Antibody substitutions at the interface with a phage head-tail adaptor

The starting design is an antibody Fv, with heavy-chain (HC) and light-chain (LC) variable domains, set against strands and loops of a bacteriophage head-tail adaptor from Clostridium.

Starting design: VH: EVKLQESGGGLVQPGGSLKLSCATSGFTVSDYWMYWVRQTPEKRLEWVAYIKQGSDITYYPDTVKGRFTISRDNAKNTLYLQMSRLKSEDTAMYYCARADSPSYLLYWGQGTTVTVSS VL: DIVLTQSPSSLSASLGDTITITCHASQNVYNFLSWYQQKPGNIPKLLIYKASNLLTGVPSRFSGSGSGTGFTLTISSLQPEDIATYYCQQIVKRPHTFGGGTKLEIK

Target: MFSYFYNKEVYTITKTKVKNDLGQLVESYSKDKSFKADIQSLTEKSMTRTWGRNLEATLEMYTDIALKVDDIVLYNNETYVIEARVNWDSYSIYALKECDINVTK

Predicted structure:
Amino acid sequence: MFSYFYNKEVYTITKTKVKNDLGQLVESYSKDKSFKADIQSLTEKSMTRTWGRNLEATLEMYTDIALKVDDIVLYNNETYVIEARVNWDSYSIYALKECDINVTK
Amino acid sequence: EVKLQESGGGLVQPGGSLKLSCATSGFTVSDYWMYWVRQTPEKRLEWVAYIKQGSDITYYPDTVKGRFTISRDNAKNTLYLQMSRLKSEDTAMYYCARADSPSYLLYWGQGTTVTVSS
Amino acid sequence: DIVLTQSPSSLSASLGDTITITCHASQNVYNFLSWYQQKPGNIPKLLIYKASNLLTGVPSRFSGSGSGTGFTLTISSLQPEDIATYYCQQIVKRPHTFGGGTKLEIK
């Protein structure tokens, strides 16, 4: 209910084992669960106030969904790796760095 | 059996245009990220373009952005690279390749040579 | 751009040697680094994906290691057919860059 401001659709990305054309089991990346989030551009002011350091991330994501650093998400047909997080009582802020990962359906 | 074969290379003057084709078989071209990669006379490998699966989302490095266009014809199972305003530094062997998740280039074509010279 | 610096640029070794080729990334590429082999006159061939995973059919004398910014390709028990140029590639950040290559020769 308090996700009223979370109006952007984001997908978690999961690793699955699939056979490639050589018959080898390899890790493949695919869409998993969707969730709603608020997504903003990461600014110089935000780097100072929220993160306290320079990041390579270009976006901040606000959500009550629990994610870890190095998790991968899909937003607007672009994949992002979580570079950093800050946890608050009812939500978390994630720094999203572009990570150009081929994700299958 | 997966196969890729490029064609359409040749000698062209600076400022000219050329359209490369990549005929594919053994897989559905729209199901994969498809790449163009070139190898310069100095043997450097350079990414030139890719197109995402299931959509027309394309990306290019700044060196070719605005001059090159990757596309595909799903009915013909064929990938294309339209090159315009060619420069001498575009001289290279051009490969098409299929990327598998998360983006390693498992299958490469045999290449087609583009030479940009006065 | 993420610059991949391979070392050495060329290498001459004897049959049976173990050799090591390094690839340094100017930014974190996690484990999304691949190694390719290009024998003289041939097209590039994938050897290793995700830093350390050998593709089916690649001899077990090839191995890859590393994460983040430092990566290594090791070839043990060097064979005549290993004469090639070896390239690393990252796909984390556009433009997707390759290393400058390491040319391996047998003396």

Numbering is sequential along each chain, and residues without HC or LC belong to the target. HC Trp33 lies against the Asp100 to Asn102 loop segment, and LC Arg94 pairs with Glu78 and Asp100. CDR-H3 meets Tyr29 and Asn102, while CDR-L2 reaches Leu22, Gln24 and Glu27.

All structures and outcomes here come from computational prediction, not measurement. Each design is made from, and compared with, the running best, initially the starting design.

Q: Would HC p.Trp33Phe/p.Tyr50His be a predicted gain or loss for binding?

A: A large loss. HC Trp33 in CDR-H1 covers Asp100, Ile101 and Asn102 and hydrogen-bonds to Asn102, while HC Tyr50 in CDR-H2 hydrogen-bonds to Asp100. Phenylalanine lacks the indole NH and histidine has less reach than tyrosine, so either could be responsible. No reliable pose emerges.

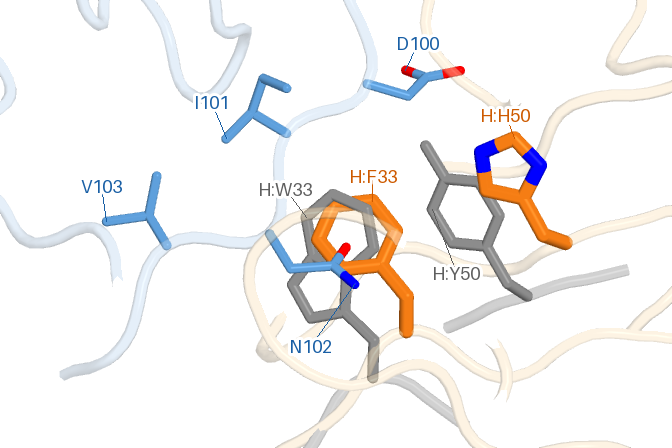
HC p.Trp33Phe/p.Tyr50His near Asp100 to Val103, with old side chains gray, new ones orange and target residues blue. Only one of the repeated predictions is pictured each time, with dashes for its possible hydrogen bonds; a bond that most other predictions lack is treated as absent in the text.

Q: Does LC p.Phe32Met/p.Thr56Asn strengthen or weaken the modelled complex?

A: It weakens it. LC Phe32 in CDR-L1 rests on Tyr29, Cys99 and Ile101, and LC Thr56 in CDR-L2 contacts Leu22 and hydrogen-bonds to Gln24. Losing the flat ring or threonine's methyl group might loosen the packing, but the new placement is uncertain.

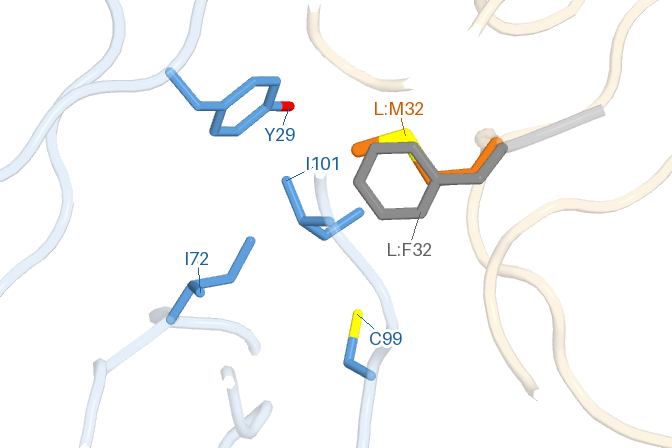
LC p.Phe32Met with Tyr29, Ile72, Cys99 and Ile101.

Q: Does HC p.Tyr50Glu leave the predicted affinity intact?

A: No, it drops sharply, and the model cannot settle on a pose. Glutamate removes the hydroxyl and ring that meet Asp100, and probably repels that acidic side chain.

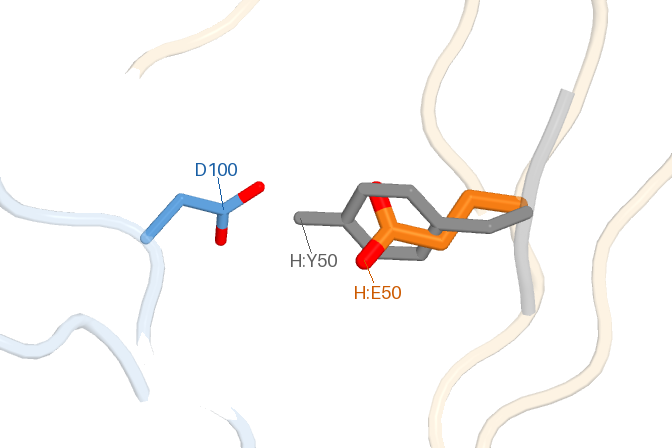
HC p.Tyr50Glu laid onto the earlier design's pose, beside Asp100.

Q: Suppose HC p.Tyr104Trp were present. Would the Fv be expected to bind more poorly?

A: Yes, much more poorly. HC Tyr104 in CDR-H3 only grazes Val26, so lost contacts hardly explain this. The larger indole may not fit, though there is no dependable structure to show it.

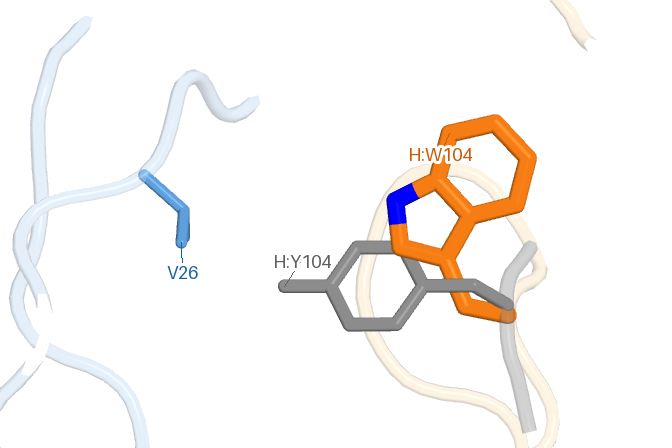
HC p.Tyr104Trp beside Val26.

Q: Is HC p.Trp33Asn/p.Pro102Gln computed to be a gain or a loss?

A: A large loss, with no clear binding arrangement. Asparagine cannot match the broad face of HC Trp33. HC Pro102 in CDR-H3 lies against Tyr29 and Ile101 and makes a backbone hydrogen bond with Asn102, which its rigid ring may help position. Either substitution could do the damage.

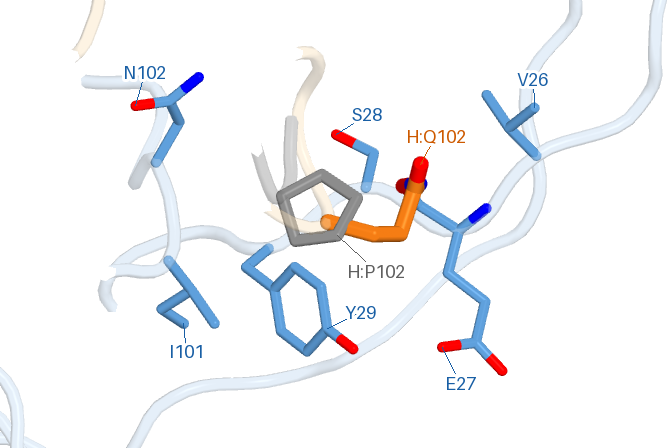
HC p.Pro102Gln with Val26 to Tyr29, Ile101 and Asn102.

Q: Is LC p.Tyr49Arg predicted to strengthen or weaken the complex?

A: It weakens it greatly, leaving the docking unresolved. LC Tyr49 is a framework residue resting on Val26, and a flexible, charged arginine is probably a poor partner for that nonpolar side chain.

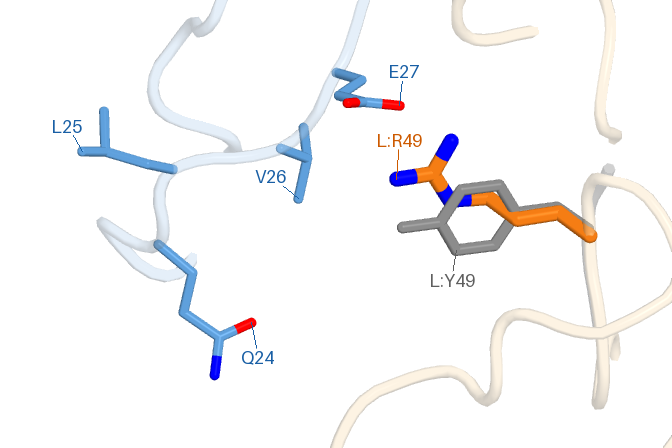
LC p.Tyr49Arg with Gln24 to Glu27.

Q: Does the modelled affinity stay intact with HC p.Tyr104Leu / LC p.Tyr30Met?

A: No, it actually increases. HC Leu104 packs against Val26, which tyrosine only brushed, and LC Met30 in CDR-L1 keeps the Val81 contact while adding Cys99. Aliphatic side chains may fit these nonpolar spots better, though the credit cannot be divided. LC Tyr49 also gains a hydrogen bond to the Glu27 backbone, while CDR-L2 loosens around Leu22 and Gln24. This becomes the running best.

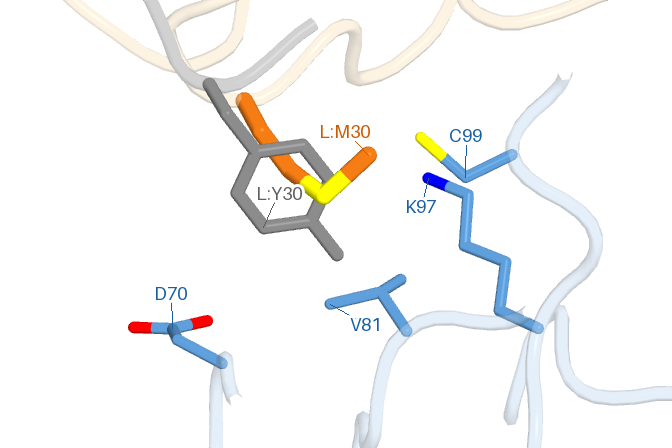
LC p.Tyr30Met with Asp70, Val81, Lys97 and Cys99.

Q: Suppose LC p.Val92Leu were added. Would predicted binding be poorer?

A: No, about as good as before. Like valine, leucine at this CDR-L3 position contacts Cys99 and keeps the backbone hydrogen bond with Asp100. LC Met30 trades Cys99 for Asp70, and HC Pro102 loses touch with Ile101. The substitution is not carried forward.

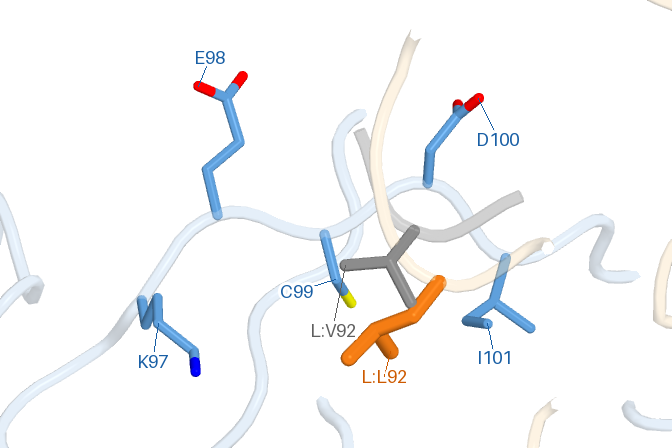
LC p.Val92Leu with Lys97 to Ile101.

Q: Would HC p.Tyr107Ser be a gain or a loss for computed binding?

A: A gain. In the running best, HC Tyr107 in CDR-H3 hydrogen-bonds to the Asp21 backbone and leans on Leu22, which serine scarcely reaches. However, HC Val2 and HC Arg98 now pack against Leu22, and HC Asp100 hydrogen-bonds to Asn20. Removing the ring may let this target loop settle against other residues. The design becomes the running best.

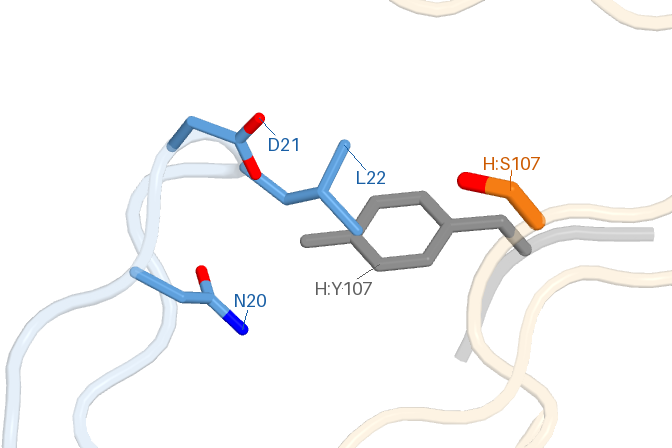
HC p.Tyr107Ser with Asn20, Asp21 and Leu22.

Q: Does HC p.Leu106Gly / LC p.Val92Ile strengthen or weaken the predicted complex?

A: It weakens it severely, and no trustworthy pose remains. Glycine removes the side chain with which HC Leu106 meets Leu22 and Gln24, and may make CDR-H3 floppier. Isoleucine beside Cys99 looks the milder change, but neither is tested alone.

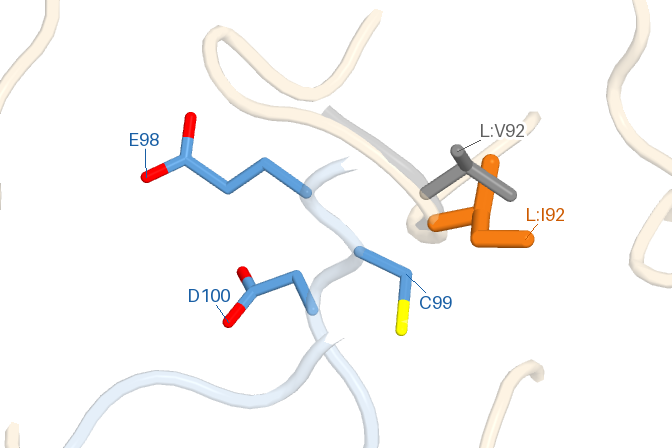
LC p.Val92Ile with Glu98, Cys99 and Asp100.

Q: Is affinity expected to remain intact with HC p.Trp33His / LC p.Met30Tyr?

A: No, it falls steeply. HC His33 still touches Asn102 but loses tryptophan's hydrogen bond to it and the packing on Ile101. The restored LC Tyr30 keeps Val81 and exchanges Cys99 for Lys97, and LC Phe32 also leaves Cys99. Thinner nonpolar packing may outweigh a new salt bridge from HC Lys52 to Glu78.

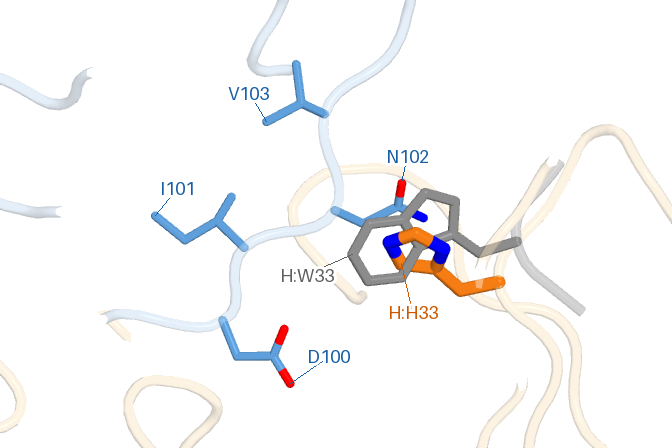
HC p.Trp33His with Asp100 to Val103.

Q: Suppose HC p.Trp33Pro were present. Would the model predict a poorer binder?

A: Yes, a far poorer one, without a convincing pose. Proline offers neither the indole's surface for Ile101 nor its hydrogen bond to Asn102, and it may distort the backbone.

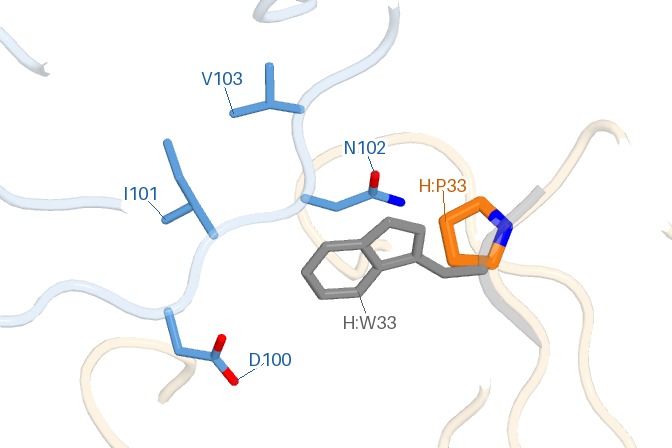
HC p.Trp33Pro laid onto the earlier design's pose, with Asp100 to Val103.

Q: Would HC p.Ser103Gln be a predicted gain or loss?

A: A large loss. HC Ser103 in CDR-H3 sits close to Asp100, Ile101 and Asn102 while making little contact. Glutamine may overfill that space, but with its pose undetermined this is only an inference.

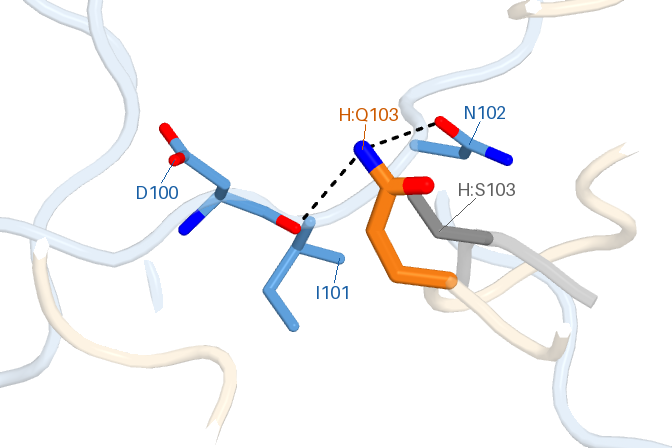
HC p.Ser103Gln with Asp100, Ile101 and Asn102.

Q: Does HC p.Tyr50Trp / LC p.Thr56Ser strengthen or weaken the computed complex?

A: It weakens it greatly, and the Fv finds no well-defined placement. Tryptophan adds bulk and removes the hydroxyl that bonds to Asp100. Serine could in principle keep the hydrogen bonds of LC Thr56 to Gln24, so the HC substitution is the likelier cause, though it is not isolated.

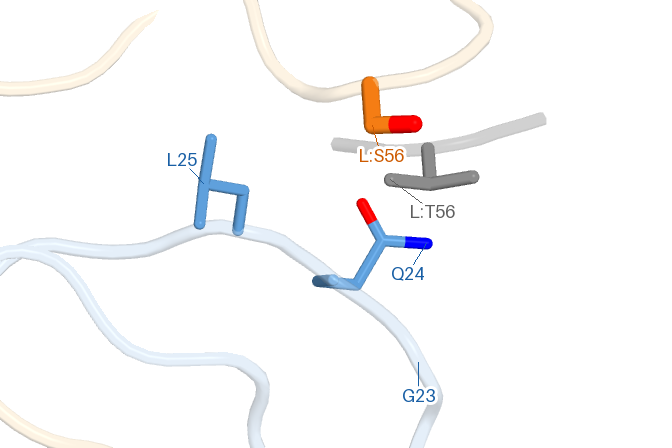
LC p.Thr56Ser with Gly23, Gln24 and Leu25.

Q: Does HC p.Gln53Trp / LC p.Val92Leu leave the predicted affinity intact?

A: No, it rises. HC Trp53 in CDR-H2 keeps glutamine's hydrogen bond to the Val103 backbone and adds packing against Thr104 and Lys105. HC Asp31 gains a salt bridge with Lys105, although HC Trp33 and HC Ala99 lose their hydrogen bonds to Asn102. LC Leu92 preserves valine's contacts and was neutral alone in an earlier background, so the tryptophan probably supplies the gain. Both substitutions enter the running best.

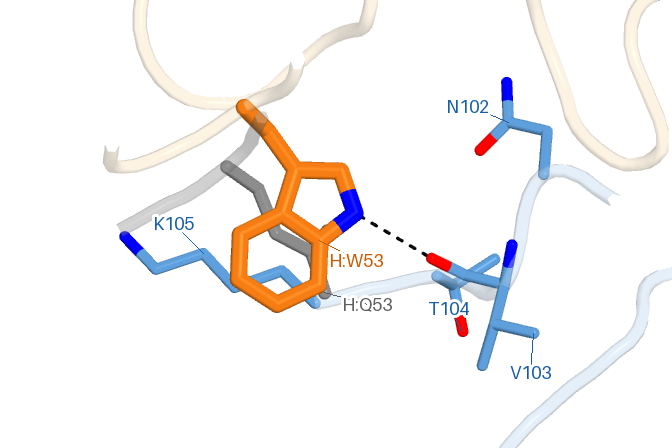
HC p.Gln53Trp with Asn102 to Lys105.

Q: Suppose HC p.Tyr32Lys/p.Pro102His were present. Would modelled binding be poorer?

A: Yes, much poorer. HC Tyr32 in CDR-H1 only skims Asp21, and lysine finds no stable partner. HC His102 loses proline's packing on Tyr29 and its backbone bond with Asn102, and HC Ser101 loses its bond to the Tyr29 backbone. This suggests a disturbed CDR-H3, which new hydrogen bonds to Asn102 from other residues do not offset, though the lysine may contribute too.

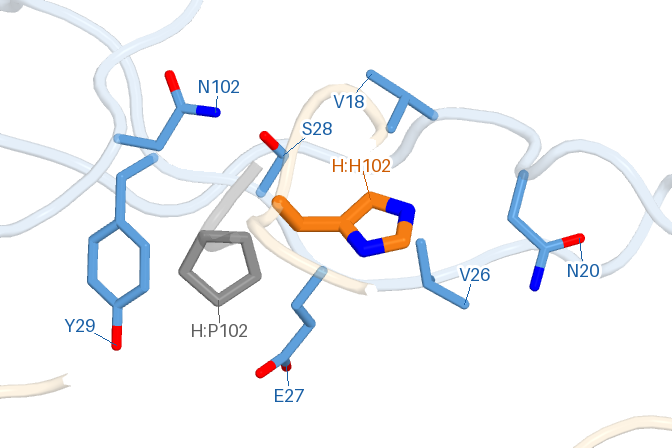
HC p.Pro102His with Val18, Asn20, Val26 to Tyr29 and Asn102.

The best design overall carries HC p.Gln53Trp/p.Tyr104Leu/p.Tyr107Ser and LC p.Tyr30Met/p.Val92Leu. It is predicted to bind far better than the starting design, with a confidently modelled interface.

Final design: VH: EVKLQESGGGLVQPGGSLKLSCATSGFTVSDYWMYWVRQTPEKRLEWVAYIKWGSDITYYPDTVKGRFTISRDNAKNTLYLQMSRLKSEDTAMYYCARADSPSLLLSWGQGTTVTVSS VL: DIVLTQSPSSLSASLGDTITITCHASQNVMNFLSWYQQKPGNIPKLLIYKASNLLTGVPSRFSGSGSGTGFTLTISSLQPEDIATYYCQQILKRPHTFGGGTKLEIK

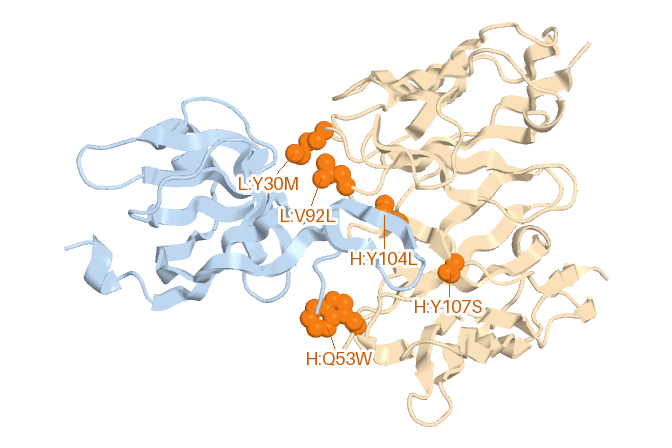
The whole final complex, with the target pale blue, the binder pale orange and side chains that differ from the start as orange spheres.

The predictions favor a binder centered on the target's Asp100 to Asn102 segment. HC Trp33 covers it, HC Tyr50 and LC His96 hydrogen-bond to Asp100, and LC Arg94 pairs with Asp100 and Glu78. Every design replacing HC Trp33, HC Tyr50 or HC Pro102 fares far worse, though often alongside another substitution.

Around that core, the predictions favor nonpolar packing: LC Tyr49 and HC Leu104 on Val26, LC Phe32 and HC Pro102 on Tyr29, HC Leu106 on Leu22, LC Met30 on Val81, and valine or leucine at LC 92 on Cys99. A large aromatic at HC 53 appears to suit Thr104 and Lys105, while small serines suit HC 103 and HC 107. The predictions argue against an acid facing Asp100, arginine at LC 49, and added bulk at HC 103 or HC 104.